# Minibinder design against TsaE

The target is the tRNA threonylcarbamoyladenosine biosynthesis protein TsaE from a Deltaproteobacteria bacterium.

Target sequence: MTLRHGVHTTEGPEQTERLGAGLAGELGPGDVVALCGELGSGKTCFVRGVARGLGFDGYVKSPSFTIVNIYEGGRVPIYHVDLYRVADAGELPDLGLDDCLYGEGVTLVEWADRFPEIVPDEALVVKISRIGTGRRRIEIARRGPGTGTGADRLENTEGR

Starting binder: RPLFERLVQRMAKTRERPRLRDTGETAELDGERFRVYALEVGDRRFRLYAKADDDKVDVKLDDGKGRIVYNIRIPREEFEELFR

A model of the two together, with the target as the first chain:
């Protein structure tokens, strides 16, 4: 079984969801997926795909007024975290996120690049960017030691 | 021990059992009506919104700062045990 690392191009939300669902086959208890990308890039669309691939049949939406949505009923619990509305890192300990990030479920963190210090080593980093009408560039890579943030893993150093 | 209980115990930094009290109030959230509860955990008190849906209860937890931190569906029997 092969992880879906690398760069992908999608032509619409259905393809983005399918990519997320495909990644779900590589996920298990304790895995963290850190999602990065601008507003409207498709992070929640990708999350919906992952959740469906993990067997969750319910409704997946952005936690716009909620920091954590918890989805149960699939193969594992899913912790859908959205850090957009977190004001600063000082709030993070009081939110109880350790049970999500280091627990027995799959944690999907939107806006993870806002607070890279909470992203565990070995997390999967998914960076989504717009490259045209309906088109997205989606890069999936394991966070490695010494990179600091998922953004550093996506830097193109060869074509300078 | 149920995930919801562990989450609130961690937020309150205690191992004391959470207990619910019905406030008698209702609130409208996302176009749906919820009953409002006080959730007591050690020295902390949280505001909790709940709506029954078949054999599950939709639970939204306010962290005391006027925002909903957690949104989870739990079994009805798990919710009912919080009143004991």
């Amino acid at each position: 079984m092969t992880l879906r690392h690398g760069v992908h191009t999608t032509e619409g939300p259905e393809q983005t969801e399918r990519l997320g669902a495909g990644l779900a086959g590589e996920l298990g208890p304790g895995d963290v997926v850190a999602l990065c990308g601008e507003l409207g890039s498709g992070k929640t669309c990708f999350v919906r795909g992952v959740a469906r691939g993990l067997g969750f049949d319910g409704y997946v939406k952005s936690p716009s007024f909620t920091i954590v949505n918890i989805y149960e009923g699939g193969r594992v619990p899913i912790y859908h975290v959205d850090l957009y509305r977190v004001a600063d890192a000082g709030e993070l300990p009081d939110l109880g996120l350790d049970d999500c990030l280091y627990g027995e479920g799959v944690t999907l963190v939107e806006w993870a690049d806002r607070f890279p210090e909470i992203v565990p080593d070995e997390a999967l980093v998914v960076k989504i960017s717009r490259i045209g009408t309906g088109r997205r560039r989606i890069e999936i890579a394991r966070r490695g030691p010494g990179t600091g943030t998922g953004a550093d893993r996506l830097e193109n150093t060869e074509g300078r | 021990r149920p995930l919801f209980e562990r989450l609130v115990q961690r937020m309150a930094k205690t191992r004391e059992r959470p207990r619910l009290r019905d406030t008698g109030e209702t609130a409208e959230l996302d176009g749906e009506r919820f009953r409002v509860y006080a959730l007591e955990v050690g020295d902390r008190r949280f505001r909790l919104y709940a709506k029954a849906d078949d054999d599950k209860v939709d639970v939204k937890l306010d962290d005391g700062k006027g925002r909903i931190v957690y949104n989870i569906r739990i079994p009805r029997e798990e919710f009912e045990e919080l009143f004991r």

All structures and binding effects here are computed predictions, not experimental measurements.

## 1. D53E/N71A

Binder D53, in strand 4, has no steady target contact. N71, in strand 6, touches target T66, hydrogen-bonds to N69, and pairs its backbone with target V68 and I70.

Where D53E/N71A is made, predicted affinity climbs, and this becomes the best design so far. A71 keeps the backbone pairing, and E53 stays off the interface. The asparagine side chain appears dispensable, though neither substitution can be credited alone.

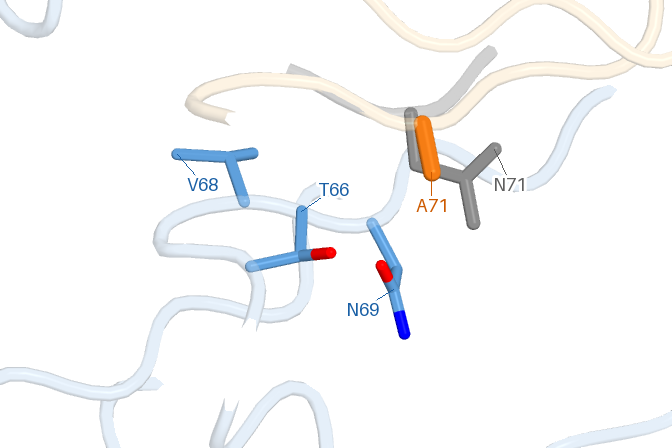
N71A near target T66, V68 and N69, with the old side chain gray, the new one orange and target residues blue. These views use one predicted model apiece and draw its polar contacts as dashes; the discussion ignores those that don't recur across predictions.

## 2. Y70F

Binder Y70, in strand 6, lies against target V68, I70 and L95 and hydrogen-bonds to the L95 backbone.

Predicted binding strength for Y70F seems about level with the best design so far, so tyrosine stays. F70 keeps V68 and I70 but loses L95, suggesting that the ring matters more than the hydroxyl.

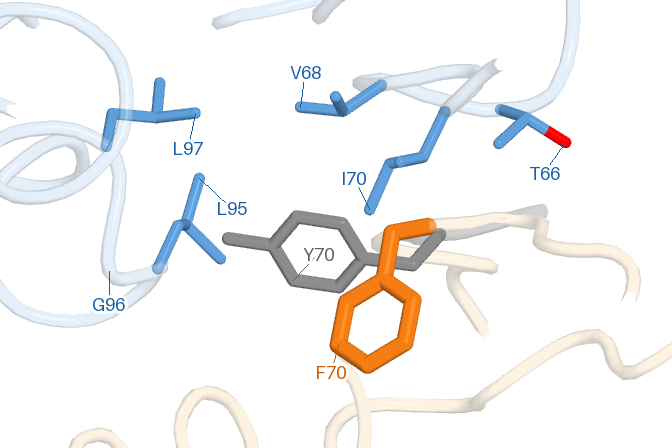
Y70F with target V68, I70 and L95.

## 3. L7R/I68F

Binder L7, in the first helix, grazes target I70, G96 and D99. I68, in the loop before strand 6, rests on target T66.

Modelled binding after L7R/I68F is much weaker, and both substitutions are dropped. The binder has no reliable placement on the target. Either larger side chain could crowd the interface, but their effects cannot be separated.

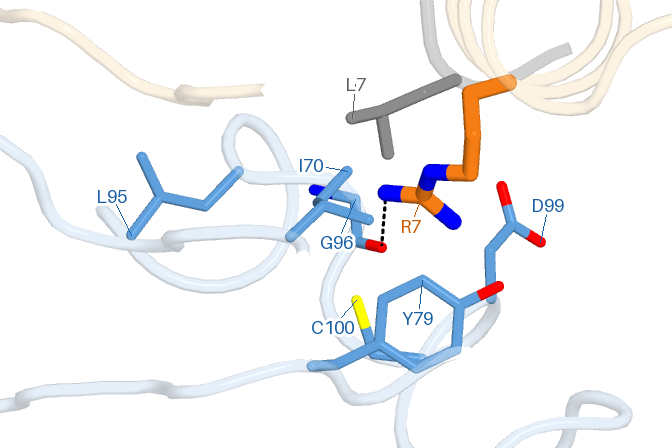
L7R with target I70, Y79, G96 and D99.

## 4. L3N/I68N/Y70R/A71Q

Binder L3, in the first helix, contacts target E72, P77 and Y79. I68 meets target T66, Y70 covers target V68, I70 and L95, and A71 supplies backbone pairing.

With these substitutions, predicted affinity falls sharply, and the variant is discarded. No trustworthy complex emerges. Polar and charged side chains probably suit this largely nonpolar surface poorly.

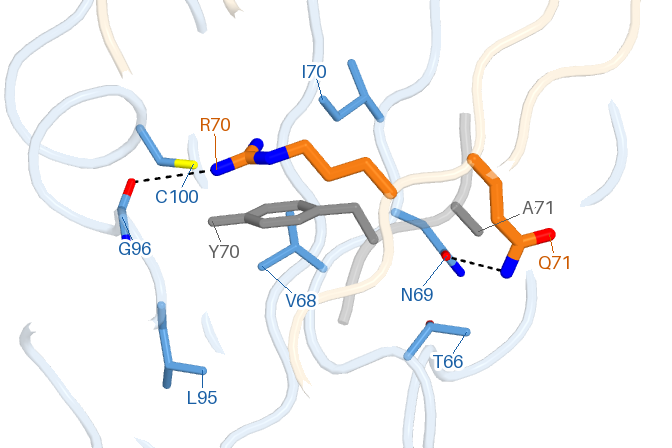
Y70R and A71Q with target V68, N69, I70 and L95.

## 5. R10L/Y70L

Binder R10, in the first helix, forms a salt bridge with target D99. Y70 sits against target V68, I70 and L95.

Computed binding strength for R10L/Y70L seems lower than for the best design so far, which stands. L10 touches D99 but cannot pair with its charge. L70 keeps target V68 and I70 but loses L95. The missing charge, the missing ring or both may be responsible.

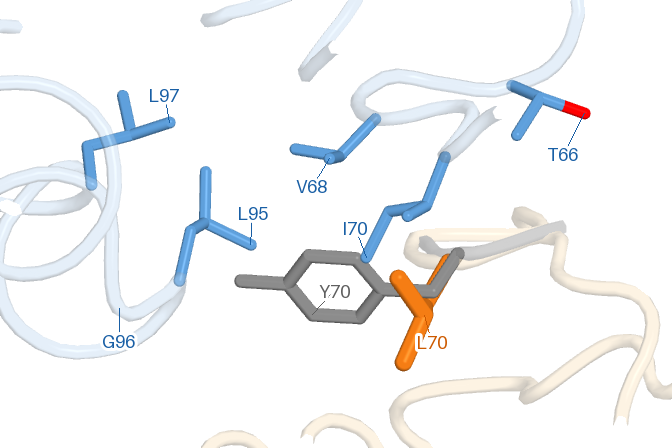
Y70L with target V68, I70 and L95.

## 6. L3F/K51R/D54G/Y70F

Binder L3 touches target E72, P77 and Y79, while Y70 touches target V68, I70 and L95. Binder K51 in strand 4 and D54 in the following loop make no steady contact.

Predicted binding after these substitutions is stronger, and all are carried forward. F3 keeps the leucine's partners and also reaches target I70. F70 again gives up L95, R51 and G54 stay off the interface, and binder R10 loses its salt bridge to target D99. Since Y70F alone changes little, the larger ring at position 3 is a plausible but unisolated source of the gain.

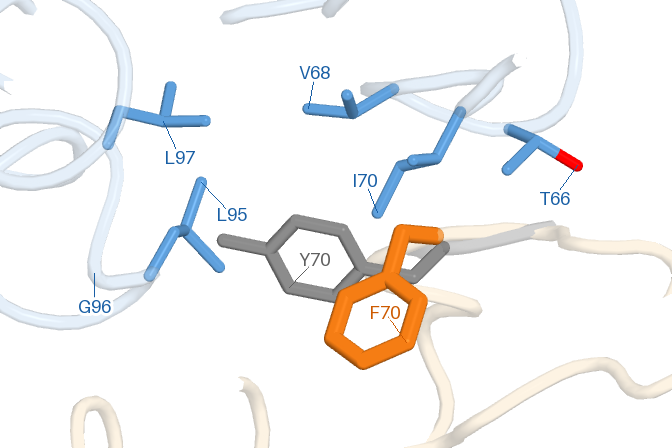
Y70F with target V68, I70, L95 and G96.

## 7. F70Q

Binder F70 lies on target V68 and I70.

Where F70Q is made, modelled affinity drops steeply, so phenylalanine stays. The binder cannot be placed with confidence. A flexible, polar amide is probably a poor substitute for a broad ring over these hydrophobic residues.

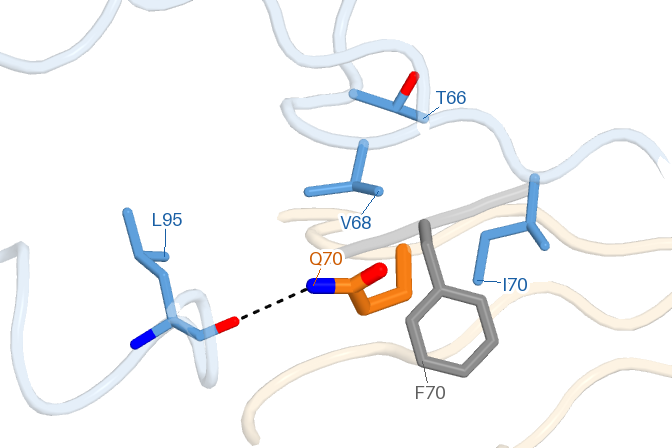
F70Q with target T66, V68, I70 and L95.

## 8. F70Y

This substitution returns a hydroxyl to the binder ring that covers target V68 and I70.

Predicted binding strength for F70Y seems roughly level with the best design so far, which keeps F70. Y70 touches target V68 and regains the hydrogen bond to the L95 backbone, but loses target I70. Elsewhere, binder D30 forms a salt bridge with target K61. As in variant 2, the rings appear interchangeable.

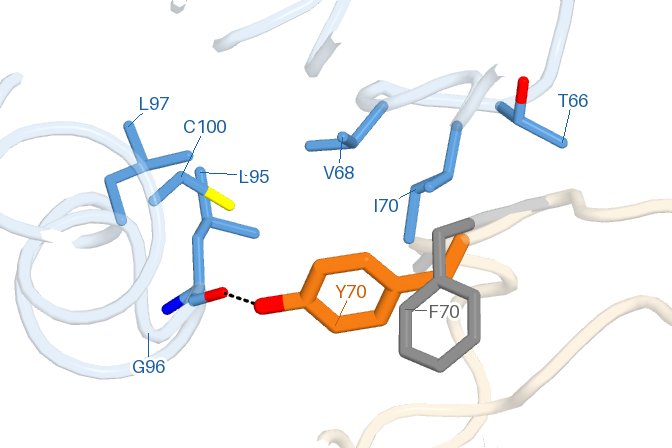
F70Y with target V68, I70 and L95.

## 9. D63N

Binder D63, in a loop, makes only faint contact with target D94 and L95.

Computed binding after D63N is stronger, and the substitution is kept. N63 only brushes target D94, while binder K65 now touches D94 and binder V69 regains backbone pairing with target I67. Removing a negative charge beside a target aspartate probably relieves repulsion.

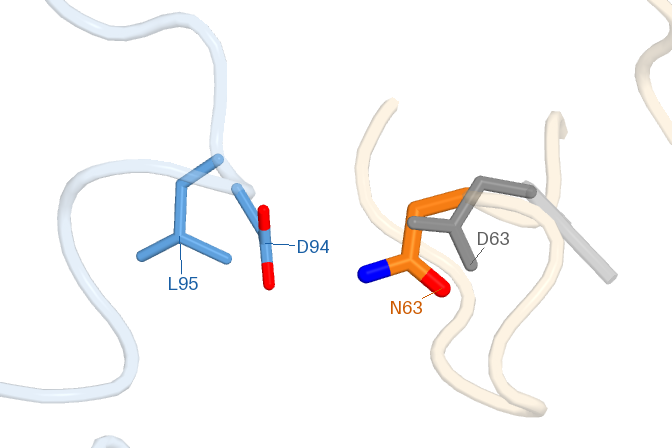
D63N with target D94 and L95.

## 10. L29I/R67N/V69T/F70H

Binder L29, in strand 2, touches target F65, and loop residue R67 forms a salt bridge with target E91. V69, in strand 6, pairs with the target strand and contacts target I67 and L95. F70 covers target V68 and I70.

With these substitutions, predicted affinity falls a long way, and none is kept. I29 and N67 make no steady contact. T69 keeps the pairing but loses side-chain contact with target I67. H70 hydrogen-bonds to the target L95 backbone but leaves target I70. The lost salt bridge and reduced hydrophobic contact may both contribute.

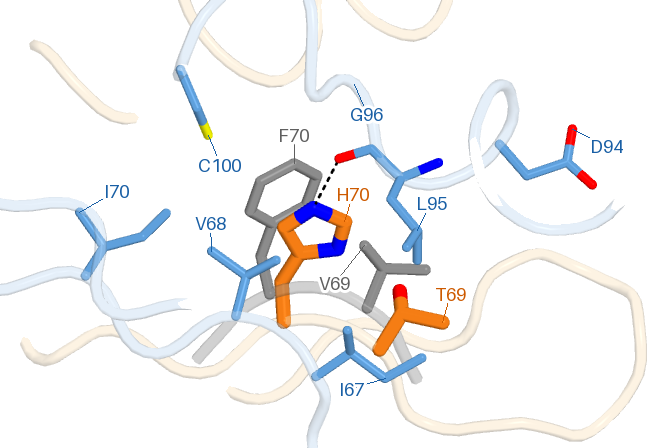
F70H and V69T with target I67, V68, I70 and L95.

## 11. L7Q

Binder L7 only skims target I70 and Y79.

Modelled binding strength for L7Q seems higher, making this the best design so far. Q7 rests against both residues and hydrogen-bonds to target Y79 and the D99 backbone. Binder R6 and R10 form salt bridges with target E104, although binder V69 loses its pairing with target I67. The amide likely anchors the helix through polar partners that leucine cannot use.

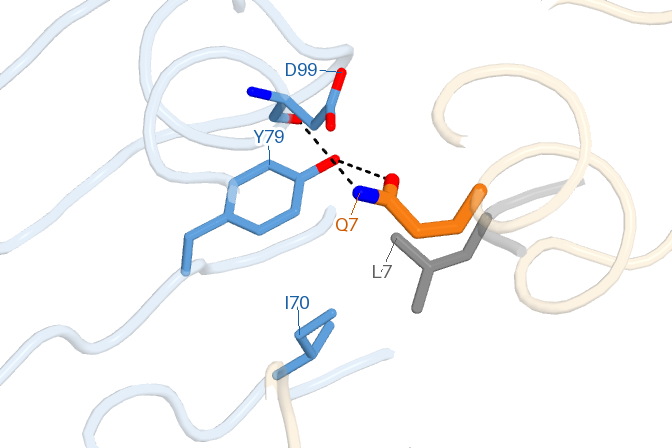
L7Q with target I70, Y79 and D99.

## 12. F3M/A71Y

Binder F3 contacts target I70, E72, P77, Y79 and E104. A71 touches target T66 and pairs with the V68 and I70 backbone.

Predicted binding after F3M/A71Y is far weaker, and the variant is set aside. M3 gains a backbone hydrogen bond to target E72 but loses I70 and E104, and binder Q7 loses target Y79. Y71 keeps the pairing and touches target N69 in place of T66. A looser helix or excess bulk at position 71 could explain the drop.

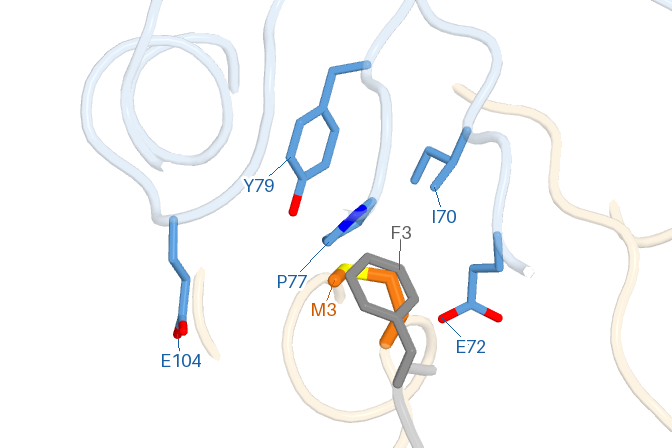
F3M with target I70, E72, P77, Y79 and E104.

## 13. F3E/R10A/M11I/V69R

On the binder helix, F3 covers the patch around target P77 and Y79, R10 forms a salt bridge with target E104, and M11 touches target D99. Binder V69 lightly contacts target T66, V68, D94 and L95.

Where these substitutions are made, computed affinity plunges, and none is retained. E3 hydrogen-bonds to target E72 and Y79, and R69 to the L95 backbone. However, A10 and I11 hardly reach target D99, and the salt bridges to E104 disappear. Trading positive for negative charge beside this acidic surface probably outweighs the new bonds.

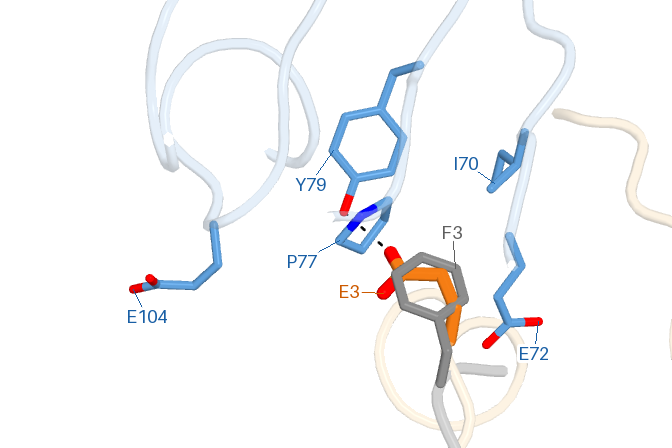
F3E with target E72, P77, Y79 and E104.

## 14. V69T

Binder V69 has only glancing contact with target T66, V68, D94 and L95.

Predicted binding strength for V69T seems lower than for the best design so far, so valine stays. T69 pairs with the target V68 backbone and touches L95, while binder R67 loses L95. These contacts do not clearly explain the decline, though a hydroxyl may be costly beside a leucine.

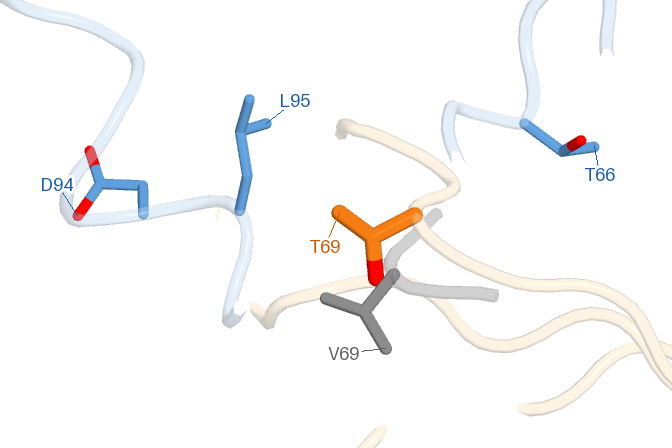
V69T with target T66, D94 and L95.

## 15. I68H

Binder I68 rests on target T66.

Modelled binding after I68H is weaker, and isoleucine stays. H68 loses T66 and just grazes target I67 and L95. A branched aliphatic side chain probably fits here better than a flat, polar ring.

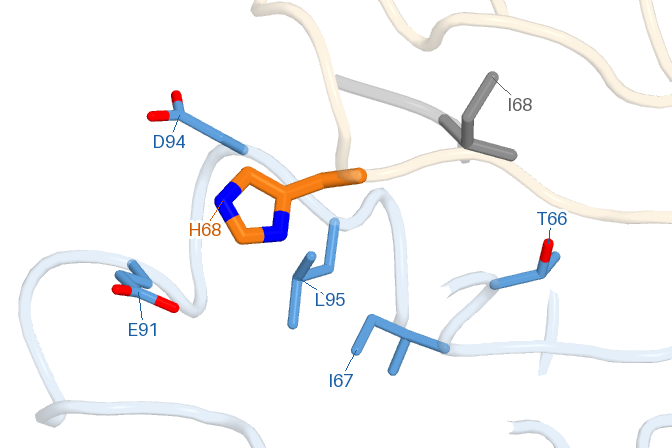
I68H with target T66, I67 and L95.

## Final design

The best design overall is variant 11, which carries L3F/L7Q/K51R/D53E/D54G/D63N/Y70F/N71A. It has a confidently modelled interface and is predicted to bind far better than the starting binder.

Final binder: RPFFERQVQRMAKTRERPRLRDTGETAELDGERFRVYALEVGDRRFRLYARAEGDKVDVKLDNGKGRIVFAIRIPREEFEELFR

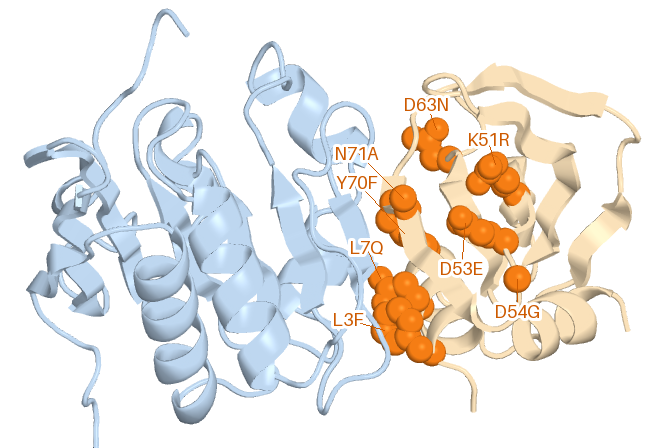
The whole final complex, with the target pale blue, the binder pale orange and side chains that differ from the start as orange spheres.

## What this target favors

The predictions favor a binder strand paired with target V68 and I70, with phenylalanine or tyrosine at binder position 70 covering the adjacent hydrophobic surface. Around it, they favor isoleucine at 68 against target T66 and valine at 69. Alanine suffices at 71, where the backbone does the pairing.

On the binder helix, the favored design places phenylalanine at 3 near target P77 and Y79, and glutamine at 7 to hydrogen-bond with Y79 and the D99 backbone. Binder arginines at 6 and 10 meet target E104, and another at 67 meets E91, although none is tested alone. Neutral asparagine is favored at binder position 63, beside target D94.

The predictions argue against glutamine at binder position 70, threonine at 69, histidine at 68 and negative charge beside the target's acidic residues. Bulk at 71 and loss of the ring at 3 also look unfavorable, but only in combination with other substitutions.